# Shaping a nanobody against a DUF600 family protein

The target was a DUF600 family protein from Eubacteriales, possibly a single domain of it.

Target sequence: MNLDFQDIFNELLNILPSGWENAIFMAEYTSGSYSMRCYSKESNNNYINVMKMKGISKPQVIKTYKALNDIFQKERMELVESSWYAITLKFDKNGKFSSDFDYNSHEENVLEYLEQWEQKNVL

Starting nanobody: EVKLVESGGGLVQPGGSLRLSCAASGSSISDNAMGWYRQTPGKQRDLVADILILGFTVYGDSVKGRFTISRDNTKNTVYLQMNSLKPEDTAVYYCYGRKSGGERYWGQGTQVTVSS

Folding the sequences together gives this model.
Amino acid sequence: MNLDFQDIFNELLNILPSGWENAIFMAEYTSGSYSMRCYSKESNNNYINVMKMKGISKPQVIKTYKALNDIFQKERMELVESSWYAITLKFDKNGKFSSDFDYNSHEENVLEYLEQWEQKNVL
Amino acid sequence: EVKLVESGGGLVQPGGSLRLSCAASGSSISDNAMGWYRQTPGKQRDLVADILILGFTVYGDSVKGRFTISRDNTKNTVYLQMNSLKPEDTAVYYCYGRKSGGERYWGQGTQVTVSS
Repeated sequence: MNLDFQDIFNELLNILPSGWENAIFMAEYTSGSYSMRCYSKESNNNYINVMKMKGISKPQVIKTYKALNDIFQKERMELVESSWYAITLKFDKNGKFSSDFDYNSHEENVLEYLEQWEQKNVL
Repeated sequence: EVKLVESGGGLVQPGGSLRLSCAASGSSISDNAMGWYRQTPGKQRDLVADILILGFTVYGDSVKGRFTISRDNTKNTVYLQMNSLKPEDTAVYYCYGRKSGGERYWGQGTQVTVSS
């Protein structure tokens, strides 16, 4: 695994509101397609998708996801023996950071997979 | 130019501990991401741990909970505390640094061997 986590983190900071305390990002890959989502919350609030937040530029979110895709696809194309199909990143303002990789394809049931992921991590 | 020198490698029994150090010279590492990779013969380098500029840490799955990365910018040094060592941790451990958007620069490596 050769992910450039500093570059990933720098890109994600471009789409987090001031005052964020916790964030969750996920990218999922299928044959010929990918999807991404990022959620943020402040103390005493629920997670909100950054695409729905006031004060967050939707063009900036799209630009950030394109930049992240370049980073992720570079690694996924370099992995010879196994490639991951989804990555979840969780981090907070105090420096706690975690990553989780799913090496199984969920292409046959991607919508159900994403719903289950959201229920487990966001809701 | 930043030069990295690793130390602290050696032979250790399974279940044992080692602490690796990576001393940097030439420039401050305070605005660089730093980390450790390891390599076994015939394989690509594999992430062990990253420590980002703001102190975020990232670990490879096989070392989570056993290894701890830290940095002391006043000593221009990065550390890797390795606990509960297993034979599969046997590798050459490379320290690296990186400016954001740049390429990784590497030390020469230190051998860690976990064997009874």

All structures and binding effects here are computed predictions, not measurements. Residues are numbered sequentially along each chain, not by an antibody scheme.

The starting nanobody sat against the target's N-terminal helix and a neighbouring strand. In CDR2, Leu52, Phe56 and Val58 covered an aromatic patch that included target Phe5, Phe9 and Phe97, while the Ile53 backbone hydrogen-bonded to target Gln6. CDR3 met a more polar surface: Arg98 formed salt bridges with target Asp4 and Asp7, and Arg104 also paired with that Asp4.

Each swap was made in the incumbent, the best binder design up to that point.

## 1. Arg104 to Tyr

With Arg104 to Tyr, predicted binding weakened. The arginine had paired with target Asp4 and hydrogen-bonded to the backbone of target Leu3. The variant could not be placed reliably, but a neutral tyrosine cannot replace a salt bridge. The starting design remained the incumbent.

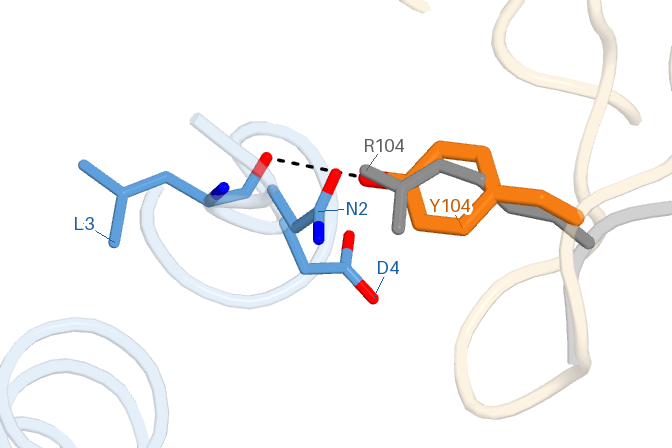
Arg104 to Tyr beside target Asn2, Leu3 and Asp4, with the old side chain gray, the new one orange and target residues blue. Dashes in these pictures mark polar contacts in a single prediction; the description keeps to bonds found in a majority of the models.

## 2. Leu52 to Thr

Engineered into the incumbent, Leu52 to Thr loosened modelled binding. Leucine had rested against target Phe5 and Gln6. Threonine, shorter and more polar, probably covered that surface poorly, though its placement was uncertain.

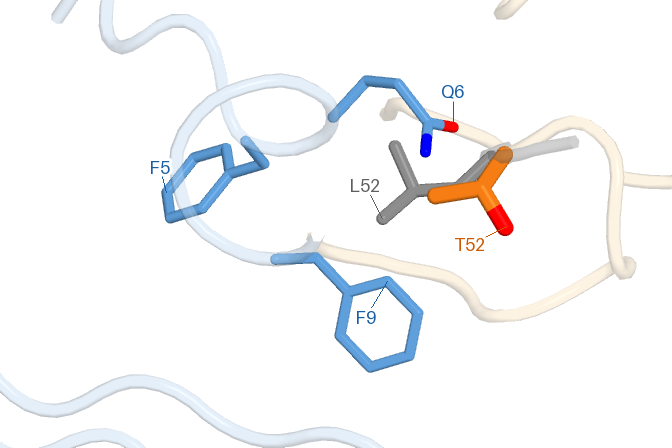
Leu52 to Thr, laid onto the earlier pose, with target Phe5, Gln6 and Phe9.

## 3. Ser100 to Lys

Predicted affinity for the Ser100 to Lys variant went down. This CDR3 serine had hydrogen-bonded to target Asp7 and Asn10. No dependable structure emerged, but lysine may have been too long to reproduce those bonds, despite the acid nearby.

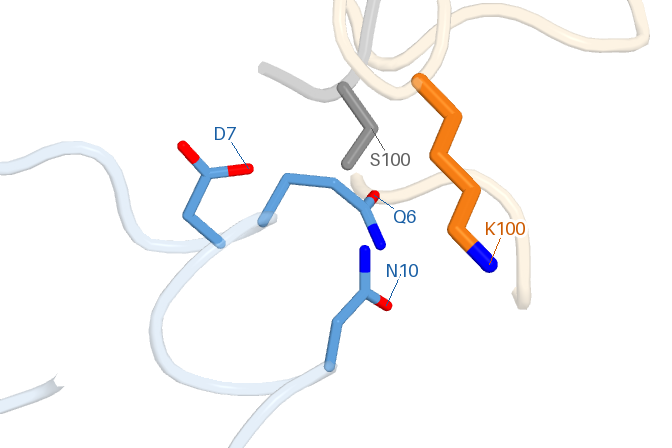
Ser100 to Lys near target Gln6, Asp7 and Asn10.

## 4. Arg104 to Lys

The Arg104 to Lys variant seemed, by prediction, to bind less strongly than the incumbent. Its contacts were unresolved. Positive charge alone was apparently insufficient: arginine's broad guanidinium group may better engage target Asp4 and the adjacent backbone at once.

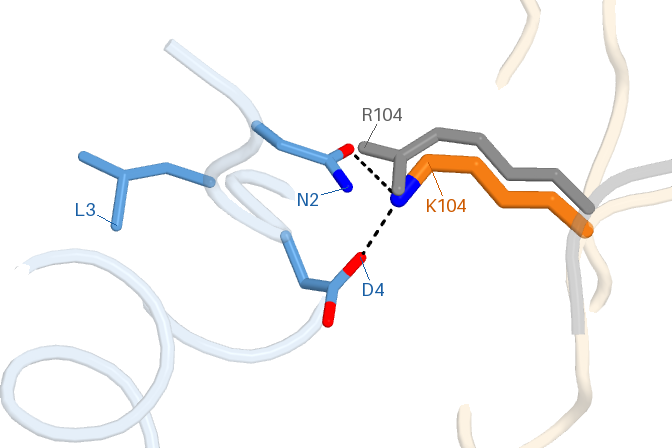
Arg104 to Lys near target Asn2, Leu3 and Asp4.

## 5. Asp50 to Tyr and Val58 to Met

In this model, Asp50 to Tyr with Val58 to Met appeared to leave the nanobody better at binding. In CDR2, Asp50 had only grazed target Leu3 and Phe5, whereas tyrosine lay against Phe5. Methionine kept valine's contacts with target Phe5 and Phe97 and extended to Ser98.

Elsewhere, binder Leu52 reached target Phe97, binder Phe56 reached target Trp20, and binder Thr57 formed a backbone hydrogen bond with target Gly95. Binder Lys64 and Arg104 lost their bonds to the target backbone at Ser99 and Leu3, respectively.

Fuller coverage of the aromatic patch plausibly outweighed those losses, although neither swap can be credited alone. Both were carried forward.

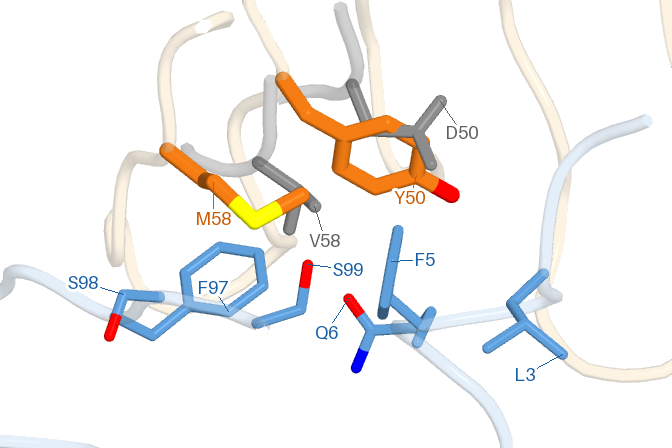
Asp50 to Tyr and Val58 to Met with target residues including Phe5, Phe97 and Ser98.

## 6. Leu52 to Val

With Leu52 to Val, predicted binding weakened sharply. Leucine now touched target Phe5, Gln6, Phe9 and Phe97. The variant's pose was uncertain, but valine is also hydrophobic, which suggested that reach and shape mattered here.

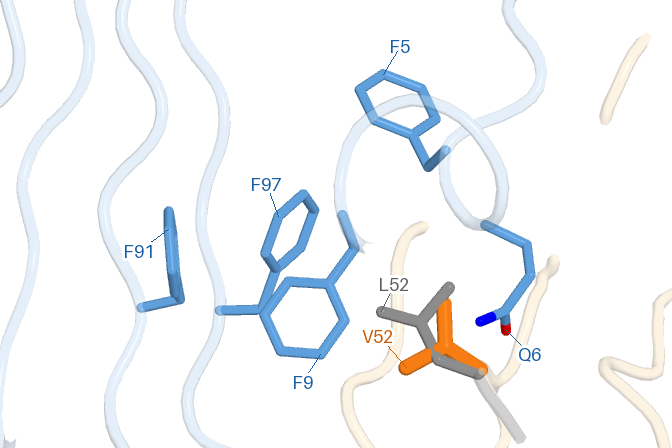
Leu52 to Val among target Phe5, Gln6, Phe9, Phe91 and Phe97.

## 7. Phe56 to Leu

Introduced into the incumbent, Phe56 to Leu greatly loosened computed binding. The ring had nestled among target Phe9, Trp20, Phe91 and the strand from Gly95 to Phe97. Leucine probably could not fill this broad site, though no trustworthy complex was available to confirm it.

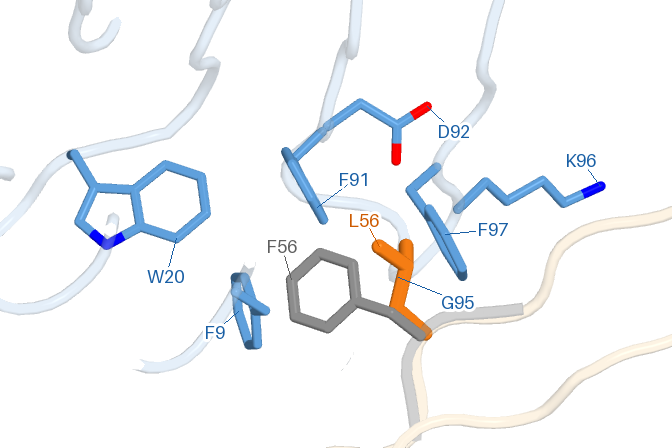
Phe56 to Leu, laid onto the earlier pose, with target residues including Phe9, Trp20 and Phe91.

## 8. Leu54 to Ile and Phe56 to Leu

Predicted affinity for Leu54 to Ile with Phe56 to Leu fell steeply. Binder Leu54, also in CDR2, had only skimmed target Phe9 and Leu13, and the new contacts were unclear. Losing the ring had already been costly alone, and isoleucine evidently offered no rescue.

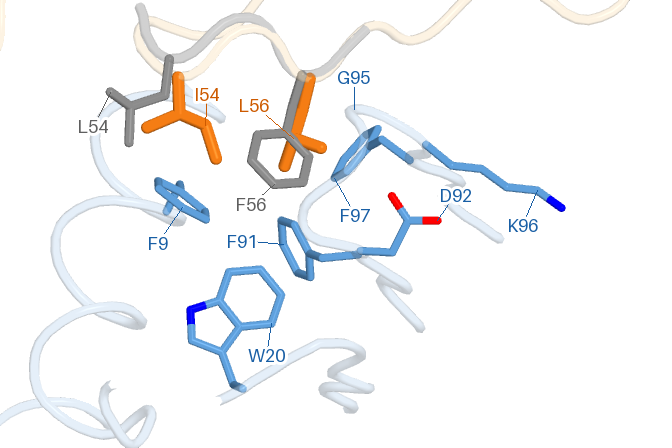
Leu54 to Ile and Phe56 to Leu with target residues including Phe9, Trp20 and Phe97.

## 9. Gly55 to Pro

The Gly55 to Pro variant seemed, in the model, to bind less strongly than the incumbent. Both residues merely brushed target Gly95, so contacts did not explain the loss. Proline may have restricted a CDR2 turn that suited flexible glycine.

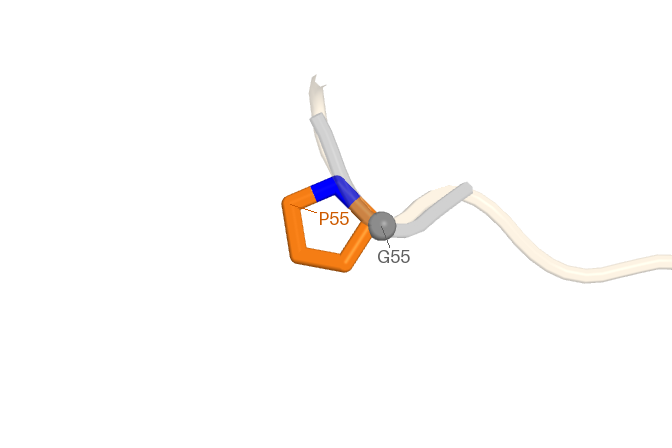
Gly55 to Pro, with no target residue close enough to be drawn.

## 10. Gly101 to Trp

In this model, Gly101 to Trp appeared to improve binding. The CDR3 backbone kept its hydrogen bond to target Asp7, while the new indole lay against target Asp7, Glu11 and Ile71. Binder Ser100 lost its bond to target Asp7, but the added packing probably more than compensated. This design became the incumbent.

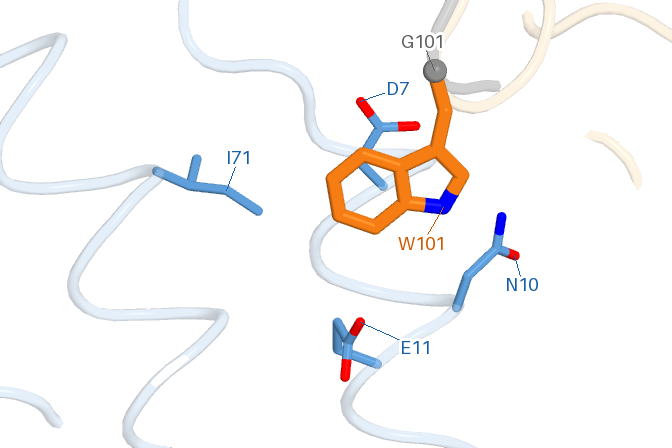
Gly101 to Trp beside target Asp7, Asn10, Glu11 and Ile71.

## 11. Met58 to Phe

With Met58 to Phe, predicted binding weakened greatly. The ring kept contact with target Phe97 and Ser98 and gained Ser99, but lost Phe5. Flexible methionine apparently bridged the target's helix and strand in a way the rigid ring could not.

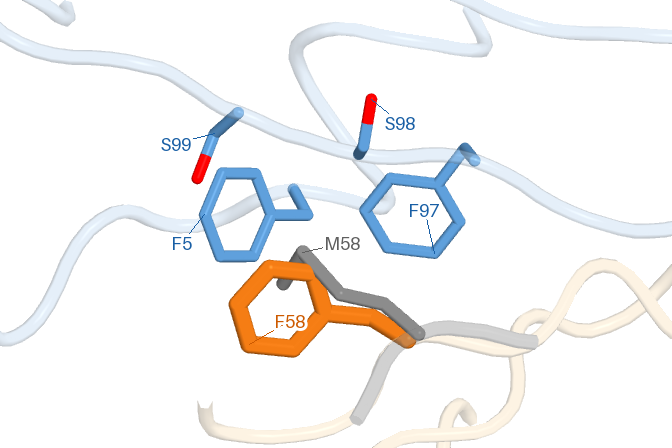
Met58 to Phe with target Phe5, Phe97, Ser98 and Ser99.

## 12. Ile53 to Pro

Built into the incumbent, Ile53 to Pro severely loosened modelled binding. Isoleucine had engaged target Gln6 through both packing and a backbone hydrogen bond. Proline lacks an amide hydrogen and constrains the backbone, so it may have disrupted both, though its pose remained unsettled.

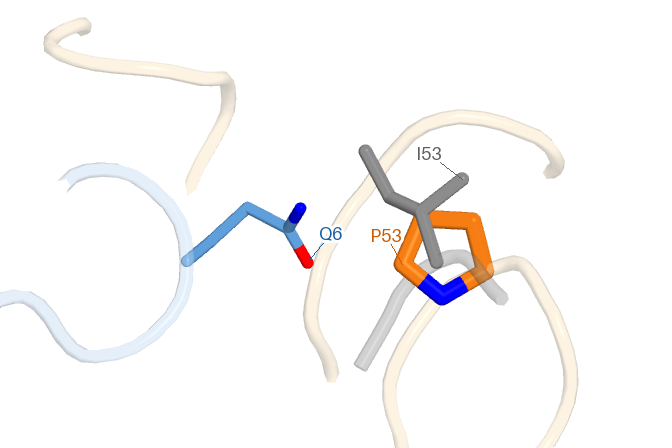
Ile53 to Pro, laid onto the earlier pose, beside target Gln6.

## 13. Leu52 to Val and Tyr96 to Phe

Predicted affinity for Leu52 to Val with Tyr96 to Phe dropped sharply. Valine still touched target Phe5 and Gln6 but no longer reached Phe9 or Phe97. In CDR3, Tyr96 had grazed target Asp4, and phenylalanine made no lasting contact.

New contacts from binder Tyr37 and Leu47 to target Met1, and a hydrogen bond from binder Tyr50 to the target Phe5 backbone, did not compensate. Valine's earlier result made it the likelier cause, but the Tyr96 swap was never tested alone.

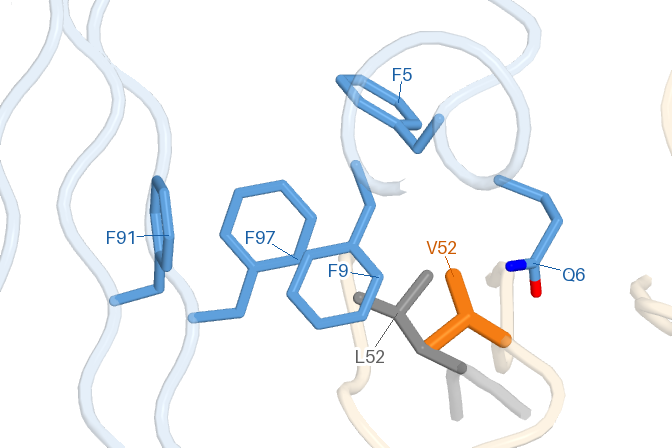
Leu52 to Val with target Phe5, Gln6, Phe9, Phe91 and Phe97.

## 14. Ser100 to Arg

The Ser100 to Arg variant seemed, by prediction, to bind far less strongly than the incumbent. Serine still hydrogen-bonded to target Asn10, while arginine could not be positioned with confidence. As with lysine, a long cationic side chain probably fitted poorly here.

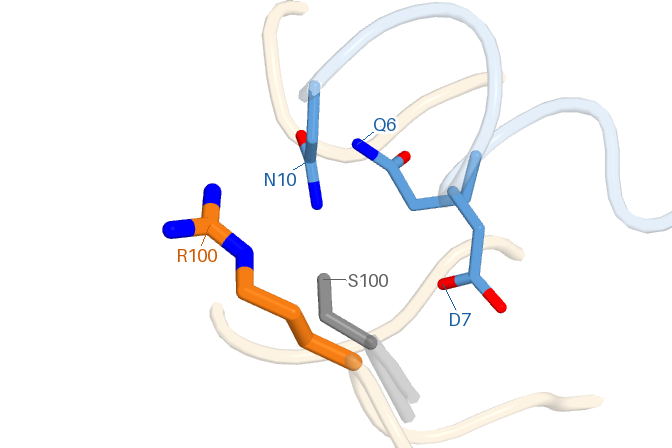
Ser100 to Arg near target Gln6, Asp7 and Asn10.

## 15. Arg104 to Ser

In this model, Arg104 to Ser appeared to leave the nanobody much worse at binding. In the incumbent, arginine paired with target Asp4 and hydrogen-bonded to the backbone of target Asn2. Serine held no persistent contact, presumably lacking both the reach and the charge.

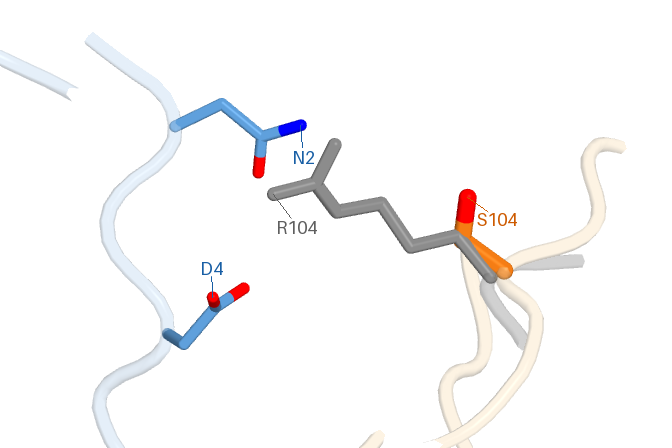
Arg104 to Ser with target Asn2 and Asp4.

## 16. Phe56 to Tyr

With Phe56 to Tyr, computed binding weakened greatly. The swap added only a hydroxyl, but a site lined by target Phe9, Trp20 and Phe91 may have offered it neither room nor a partner. The variant's own geometry was uncertain.

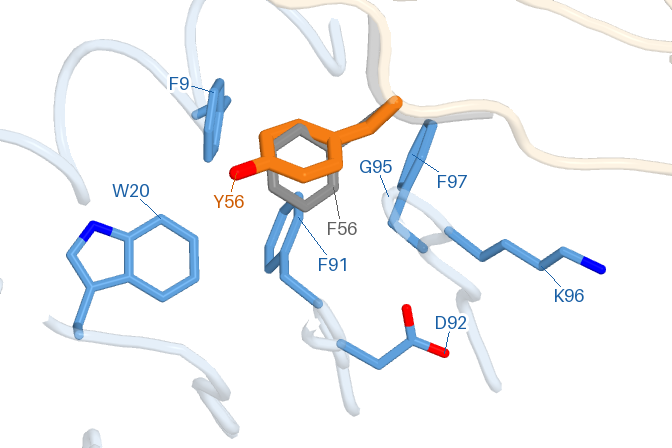
Phe56 to Tyr, laid onto the earlier pose, with target residues including Phe9, Trp20 and Phe91.

## 17. Tyr50 to Phe

Engineered into the incumbent, Tyr50 to Phe sharply loosened predicted binding. Tyrosine had leaned against target Phe5 and Phe97, as phenylalanine in principle could, so those contacts did not explain the loss. The hydroxyl seemed to matter, but no reliable structure showed why.

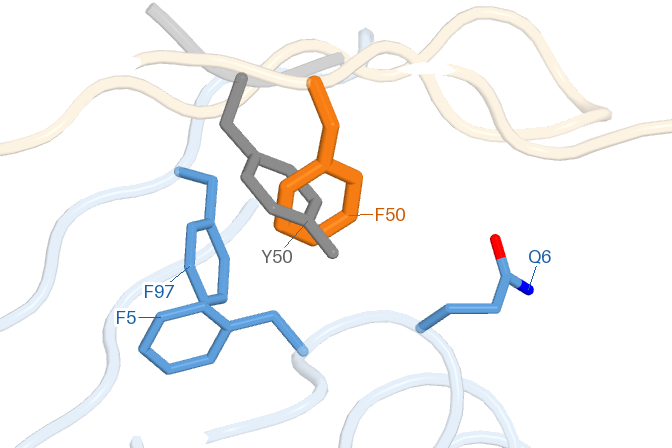
Tyr50 to Phe near target Phe5, Gln6 and Phe97.

## 18. Thr57 to Gly

Predicted affinity for the Thr57 to Gly variant fell steeply. This CDR2 threonine had paired, backbone to backbone, with target Gly95 and Phe97. Glycine can make such bonds, but its flexibility may have undermined the strand-like shape that threonine favors. No convincing pose emerged.

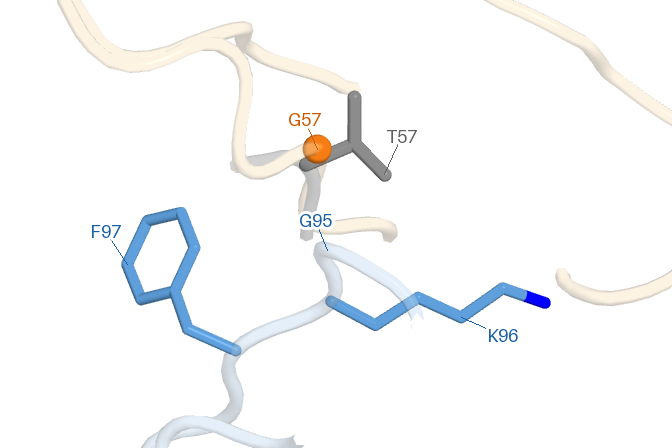
Thr57 to Gly alongside target Gly95, Lys96 and Phe97.

## 19. Leu52 to Phe

The Leu52 to Phe variant seemed, in the model, to bind far more strongly than the incumbent. Phenylalanine touched the same target residues, Phe5, Gln6, Phe9 and Phe97, but its larger ring probably filled the aromatic patch better. Binder Tyr50 gained a hydrogen bond to the backbone of target Gln6, while binder Phe56 lost its packing against target Phe91, Lys96 and Phe97. The swap was kept.

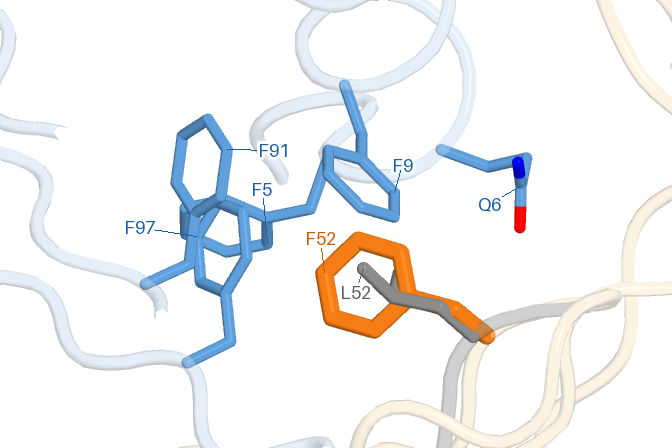
Leu52 to Phe among target Phe5, Gln6, Phe9, Phe91 and Phe97.

## The resulting design

Design 19 was the overall best, with far better predicted binding than the start. It carried Asp50 to Tyr, Leu52 to Phe, Val58 to Met and Gly101 to Trp, and its interface was modelled with confidence.

Final sequence: EVKLVESGGGLVQPGGSLRLSCAASGSSISDNAMGWYRQTPGKQRDLVAYIFILGFTMYGDSVKGRFTISRDNTKNTVYLQMNSLKPEDTAVYYCYGRKSWGERYWGQGTQVTVSS

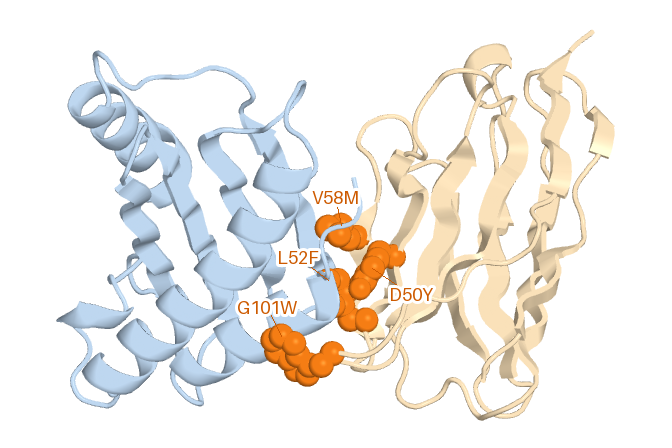
The final complex, with the target pale blue, the binder pale orange and side chains that differ from the start as orange spheres.

## What this target wants

The predictions favor large, well-fitted hydrophobic side chains over target Phe5, Phe9 and Phe97. In the binder's CDR2, that means tyrosine at 50, phenylalanine at 52 and 56, and flexible methionine at 58, supported by backbone hydrogen bonds from Ile53 and Thr57.

In CDR3, they favor arginine at 104 facing target Asp4, a small serine at 100 facing target Asn10, and tryptophan at 101 reaching target Glu11 and Ile71. Binder Arg98 kept its salt bridges but was never varied.

They disfavor smaller side chains at binder positions 52 and 56, a phenyl ring at 58, long cations at 100, and tyrosine, lysine or serine at 104. Backbone changes also fared poorly: proline at 53 or 55, and glycine at 57. Even adding a hydroxyl at 56, or removing one at 50, carried a large predicted cost.